# A minibinder for D,D-heptose 1,7-bisphosphate phosphatase

The target is D,D-heptose 1,7-bisphosphate phosphatase from unclassified Elusimicrobiota.

Target sequence: MKKRARAVFIDRDGVLIRDADHLDSVAGLKVYKRSAQALKLLRGAGFKIIVVTNQSGVARGYFTLTTVRAIHAELRRRLARQGARLDAIYVSPHGPDSGHPWRKPGTGMLLAAGREFGLDLKRSYLIGDKTSDIECARRAGCASILVLTGKGGRDRAYAAKPSAVRRDILAAANWIAGAEKSNLKS

Starting binder: MTQREILKKIKKLIESNDDIKDPEVRKVLAEILGIIEDALSSSSSDDEDEDDEVIDEAMILFSKMSDNPSFKELEEKFDELMEGFELED

Structure prediction before any mutation:
Amino acid sequence: MKKRARAVFIDRDGVLIRDADHLDSVAGLKVYKRSAQALKLLRGAGFKIIVVTNQSGVARGYFTLTTVRAIHAELRRRLARQGARLDAIYVSPHGPDSGHPWRKPGTGMLLAAGREFGLDLKRSYLIGDKTSDIECARRAGCASILVLTGKGGRDRAYAAKPSAVRRDILAAANWIAGAEKSNLKS
Amino acid sequence: MTQREILKKIKKLIESNDDIKDPEVRKVLAEILGIIEDALSSSSSDDEDEDDEVIDEAMILFSKMSDNPSFKELEEKFDELMEGFELED
Repeated sequence: MKKRARAVFIDRDGVLIRDADHLDSVAGLKVYKRSAQALKLLRGAGFKIIVVTNQSGVARGYFTLTTVRAIHAELRRRLARQGARLDAIYVSPHGPDSGHPWRKPGTGMLLAAGREFGLDLKRSYLIGDKTSDIECARRAGCASILVLTGKGGRDRAYAAKPSAVRRDILAAANWIAGAEKSNLKS
Repeated sequence: MTQREILKKIKKLIESNDDIKDPEVRKVLAEILGIIEDALSSSSSDDEDEDDEVIDEAMILFSKMSDNPSFKELEEKFDELMEGFELED
């Protein structure tokens, strides 16, 4: 039987890039030093690399989706210069009170990626810096890693327990690679 | 900056803030110093992976104190220090 693909879902702010609290320009974009290495490690382990990000600044009128797309184009360019590539970026532009299923902890972005890439979510992982990321993973049936960059879980909005707590995106990627080796039975 | 230099800077930060009286915070800070000092007592500077693991453990131990008001000022200094390492070009 052919196995379905697996993904690592990655939060943008506080995980892949510095959390600038409603980043509104390319000029403010700061990619963490260890992000590209983490992404290359995860791709080498056979994962699709998918960013899932809440950008309520769009609904709040702080910036537009055009601005968000410009930021993401530059992010991809900087990662590519280091040999790292993202398979997709999903954005929830919805406000915190919208109830929209795409806004994390809602699972809509993960489910959409699951359909697009044929993913087995139970064999997939989510790396986030907020408890809303960990709760999103729980609802979707993914394992999760809380990183201590960004909010470091200090949003304290949800009680869901991550599978691991790690320093940053690279430490999280190393944990995922180690967990995969432990699951090999032959 | 090497992982060993990062360990040294974390150690200095903790030592510069030894006026915290809360016994739970003091116990965790002593544990962090212990693992850092053990790592630094090794003469090998080639083991970046081992030093990286010690930094990882130190951050996890720091995170256990996030709800303690006696730790808040040190937490802010630690967050600034670590973000500086994460963003160096």

All structures and binding effects are computed rather than measured, and may be mistaken.

1. With alanine in place of Ile60, in helix 3, the binder is predicted to bind far worse than its parent, the starting design. Ile60 rests against a target strand at Val165, and the variant cannot be placed reliably. Alanine is probably too small to preserve this hydrophobic contact.

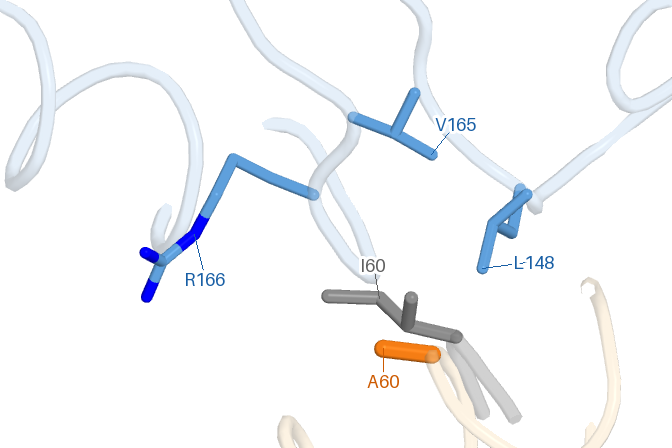
Alanine (orange) in place of Ile60 (gray), with target Leu148, Val165 and Arg166 (blue). These views use one predicted model apiece and draw its polar contacts as dashes; only those that persist from model to model count as bonds in the text.

2. Tyrosines in place of Asp67 and Glu83, with aspartate in place of Leu87, give far worse predicted binding. In the parent, the two acids pair with target Arg156 and Arg18 respectively, while Leu87 lies against target Arg18, Lys30 and Tyr32. No dependable complex emerges, and the three effects cannot be separated.

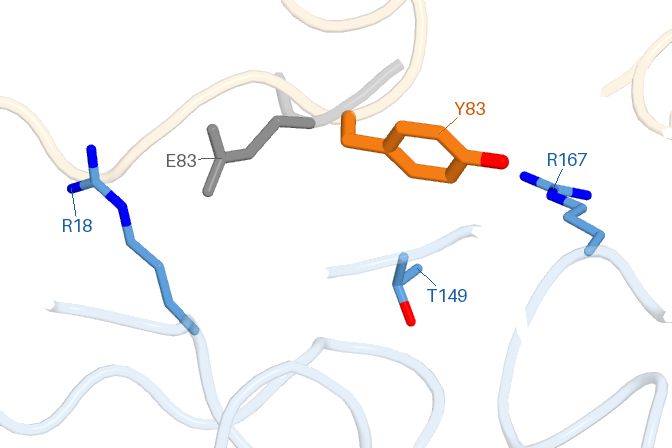
Tyrosine in place of Glu83, overlaid on the parent's pose, with target Arg18, Thr149 and Arg167.

3. A variant with leucine in place of Ile60 and methionine in place of Glu86 is predicted to bind about as well as the parent, which is retained. Leucine keeps target Val165 and also reaches Leu148. Methionine, in helix 4, gives up a salt bridge to target Arg167 but preserves the backbone hydrogen bond to Lys33. Gains and losses may cancel.

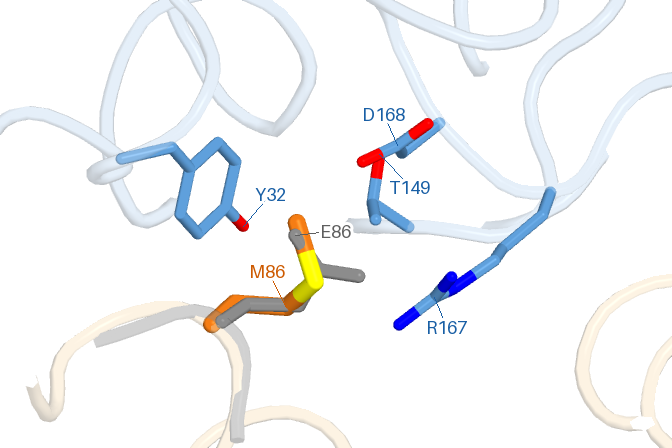
Methionine in place of Glu86, with target Tyr32, Thr149, Arg167 and Asp168.

4. Glutamine in place of Asp67, aspartate in place of Phe85 and tryptophan in place of Leu87 make predicted binding far worse. The variant finds no convincing position on the target. Losing the salt bridge to target Arg156, or forcing a bulky ring against target Lys30 and Tyr32, could be responsible.

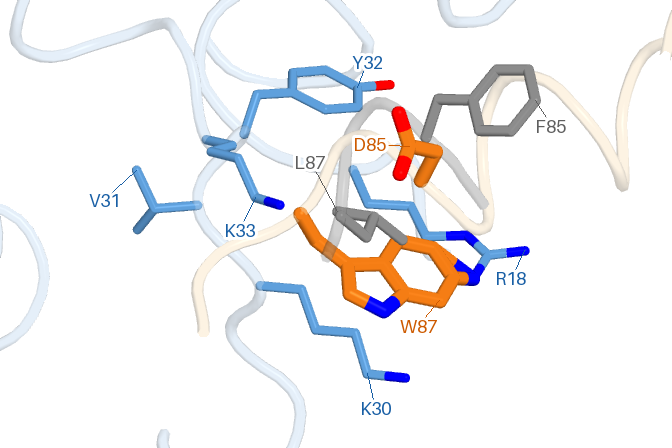
Tryptophan in place of Leu87 and aspartate in place of Phe85, with target Arg18, Lys30, Tyr32 and Lys33.

5. With asparagine in place of Asp52 and leucine in place of Glu86, the design is predicted to bind worse. Asp52 bridges target Arg34 and Arg167, whereas asparagine only hydrogen-bonds to Arg167. Leu86 keeps the glutamate's packing but not its salt bridge, and binder Asp56 and Glu83 lose their ion pairs too. The cost cannot be assigned to either substitution alone.

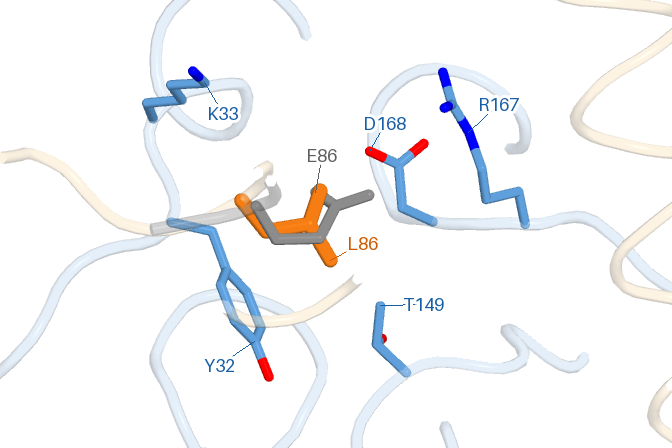
Leucine in place of Glu86, with target Tyr32, Lys33, Arg167 and Asp168.

6. Serine in place of Asp52 yields a variant predicted to bind worse. The short, neutral side chain only grazes target Arg34 and Arg167, suggesting that this helix 3 position needs a negative charge to engage both arginines.

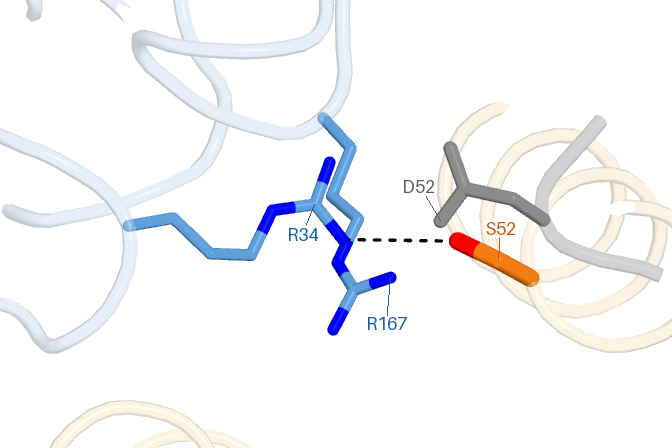
Serine in place of Asp52, with target Arg34 and Arg167.

7. A variant carrying phenylalanine in place of Asp56, aspartate in place of Ile60 and threonine in place of Glu75 is predicted to bind worse. The binder docks differently, with Phe56 against target Leu146, Pro162 and Val165, whereas Asp56 engages target Arg166 and Arg167. Asp60 has no lasting partner, and Thr75 cannot maintain the salt bridge to target Arg154.

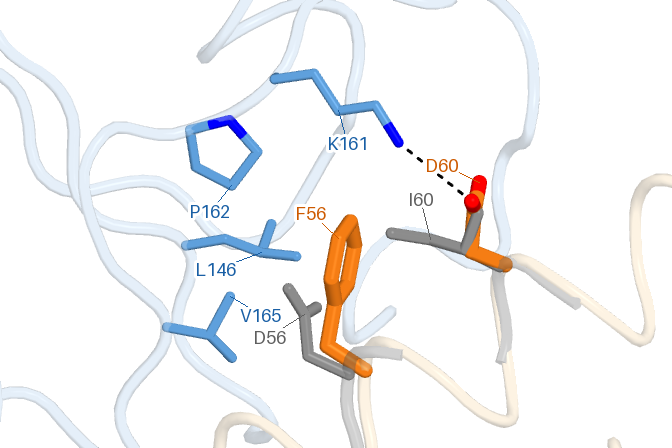
Phenylalanine in place of Asp56 and aspartate in place of Ile60, with the parent overlaid and target Leu146, Pro162 and Val165.

8. Tyrosines in place of Ile55 and Met59, with leucine in place of Ile60, lead to far worse predicted binding. Ile55 and Met59 both lie against target Arg167, and Met59 also meets target Leu148. The variant has no reliable bound arrangement. Since Leu60 is tolerated in variant 3, crowding by the rings is the likelier cause.

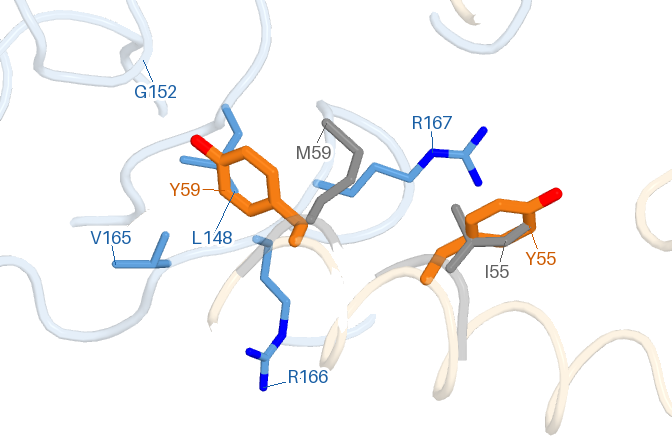
Tyrosines in place of Ile55 and Met59, overlaid on the parent's pose, with target Leu148, Val165 and Arg167.

9. With asparagine in place of Asp56, the design is predicted to bind far better and becomes the parent. Asparagine keeps the hydrogen bond to the backbone of target Arg167 and lies against both Arg166 and Arg167. Binder Glu53 takes over the salt bridge to target Arg166. A neutral amide may be easier to bury here than a carboxylate, especially when a neighbor supplies the charge.

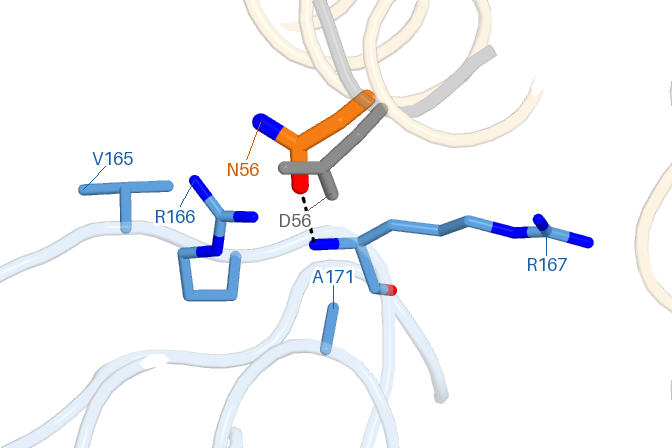
Asparagine in place of Asp56, with target Val165, Arg166, Arg167 and Ala171.

10. Glutamine in place of Asn56 produces a variant predicted to bind far worse. Its contacts at this position are unchanged and do not explain the drop, although binder Glu83 trades its salt bridge with target Arg18 for a hydrogen bond to target Tyr32. The extra methylene may strain the fit.

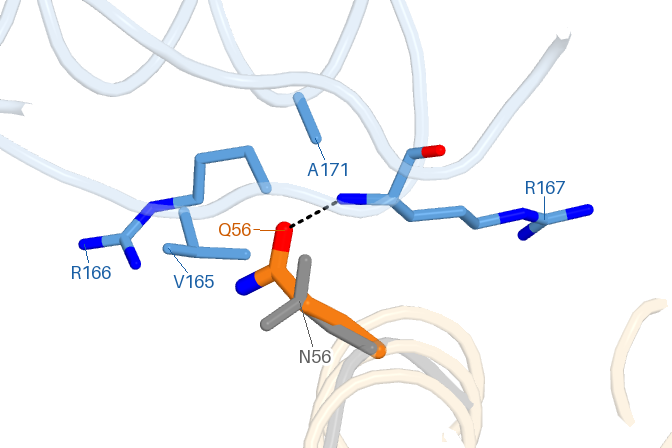
Glutamine in place of Asn56, with target Val165, Arg166, Arg167 and Ala171.

11. A variant with glutamine in place of Glu75 and leucine in place of Glu86 is predicted to bind better and becomes the parent. These positions lose salt bridges to target Arg154 and Arg167, but Leu86 still meets target Tyr32 and Lys33 without putting an acid beside Asp168. Binder Ser66 and Glu83 gain hydrogen bonds to target Arg156 and Tyr32 respectively. Relief of repulsion may contribute, though neither substitution is tested alone.

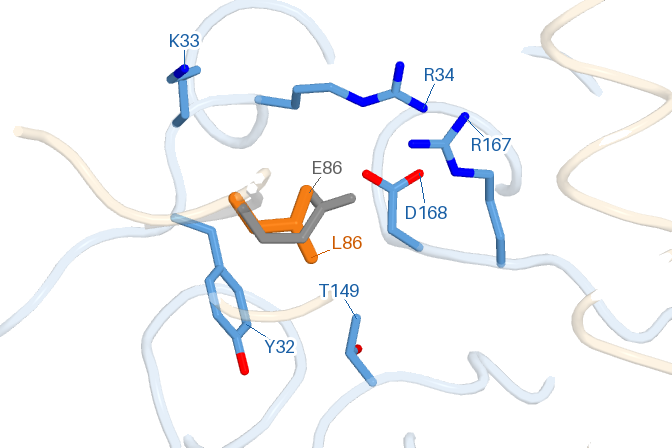
Leucine in place of Glu86, with target Tyr32, Lys33, Arg167 and Asp168.

12. Leucine in place of Ile6 and asparagine in place of Asp51 give better predicted binding, and both carry forward. Before and after, position 6 in helix 1 only brushes target Arg167, and position 51 has no persistent contact. The benefit may be indirect: binder Ser63 regains target Leu148, and binder Phe85 and Glu88 settle against target Lys33.

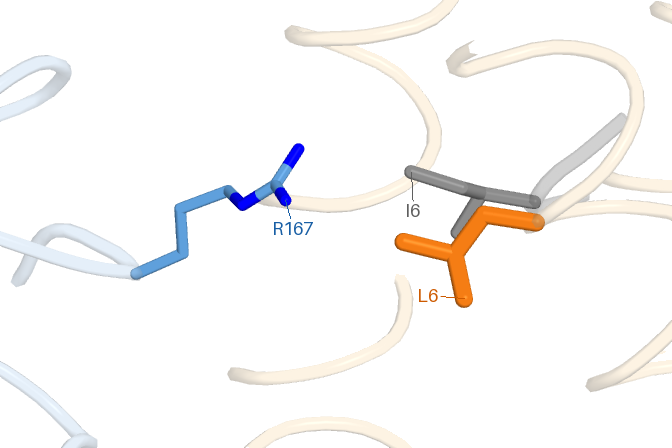
Leucine in place of Ile6, with target Arg167.

13. With glutamine in place of Asp52 and aspartate in place of Glu83, the design is predicted to bind far worse. No trustworthy complex is found. Removing the charge that pairs with target Arg34 and Arg167 probably hurts, as in variants 5 and 6, and the shorter Asp83 may not reach target Tyr32.

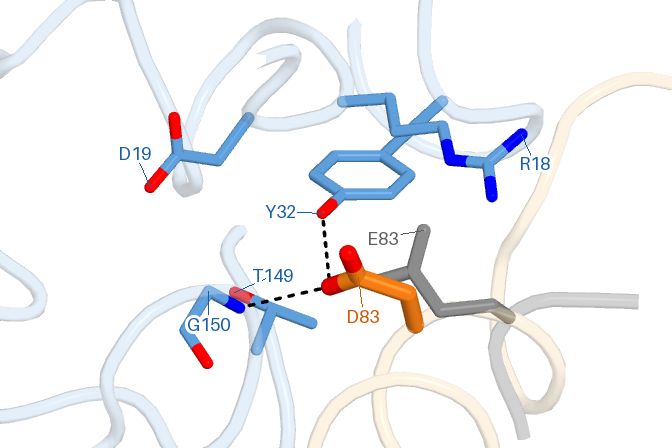
Aspartate in place of Glu83, with target Arg18, Tyr32 and Thr149.

14. A variant combining lysine in place of Asp38, valine in place of Ile60 and leucine in place of Phe78 is predicted to bind better and becomes the parent. Valine preserves the contact with target Val165, positions 38 and 78 have no consistent target partner, and binder Met59 loses target Leu148. These contacts leave the gain unexplained.

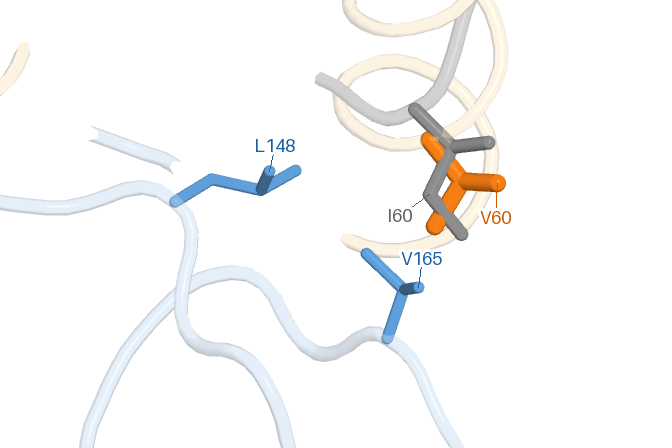
Valine in place of Ile60, with target Leu148 and Val165.

15. Tyrosine in place of Leu86 leaves predicted binding about the same, so leucine stays. The ring adds packing against target Thr149 and Asp168 and a hydrogen bond to Arg167. Binder Phe85 and Glu88, however, lose packing against target Arg34 and Lys33 respectively, perhaps offsetting the additions.

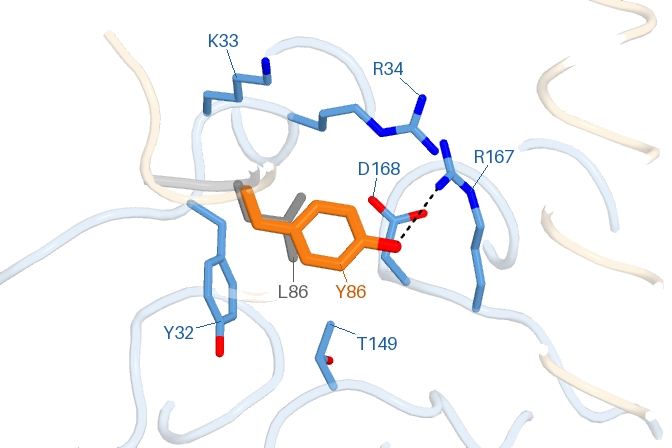
Tyrosine in place of Leu86, with target Tyr32, Thr149, Arg167 and Asp168.

16. With valine in place of Gln3 and proline in place of Ser66, the variant is predicted to bind worse. Gln3 hydrogen-bonds to target Arg167, while Ser66 touches target Arg154 and bonds to Arg156 through backbone and side chain. Neither nonpolar replacement holds a contact, so the lost hydrogen bonds are a plausible cause.

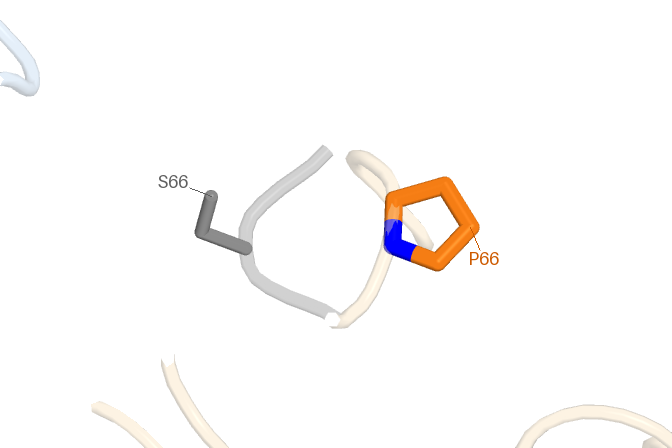
Proline in place of Ser66, with the parent overlaid on the variant's pose.

The best design is variant 14, predicted to bind far better than the start through a confidently modelled interface. It carries Leu6, Lys38, Asn51, Asn56, Val60, Gln75, Leu78 and Leu86.

Final binder: MTQRELLKKIKKLIESNDDIKDPEVRKVLAEILGIIEKALSSSSSDDEDENDEVINEAMVLFSKMSDNPSFKELQEKLDELMEGFLLED

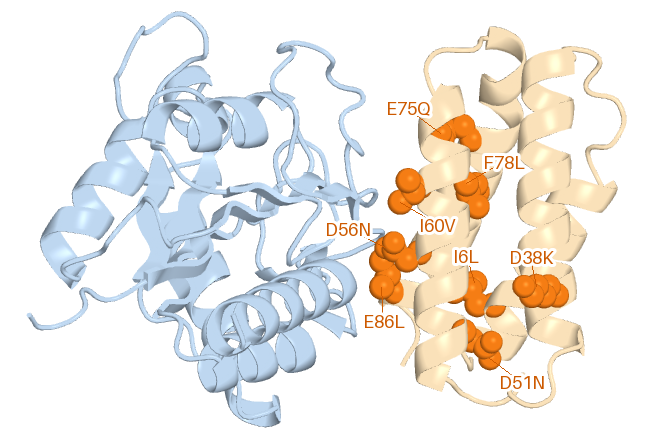
The final complex, with the target pale blue, the binder pale orange and substituted side chains as orange spheres.

On this arginine-rich surface, the predictions favor selectively placed acids among compact neutral side chains. In binder helix 3, they favor Asp52 for target Arg34 and Arg167, Glu53 for target Arg166 and, most clearly, asparagine at position 56 against the backbone of target Arg167. Nonaromatic hydrophobic residues suit binder positions 55 and 59, and position 60 accepts valine, isoleucine or leucine against target Val165.

Further along the binder, the favored design keeps Ser66 and Asp67 for target Arg156, and acids at 79 and 83 for target Arg154 and Arg18. Leucines at 86 and 87 cover target Tyr32, with a backbone hydrogen bond from position 86 to target Lys33. The predictions disfavor neutralizing binder position 52, lengthening the amide at 56 and shrinking 60 to alanine. On the weaker evidence of combined substitutions, they also disfavor rings at 55 and 59, aspartate or tryptophan at 87, and nonpolar residues at 3 and 66.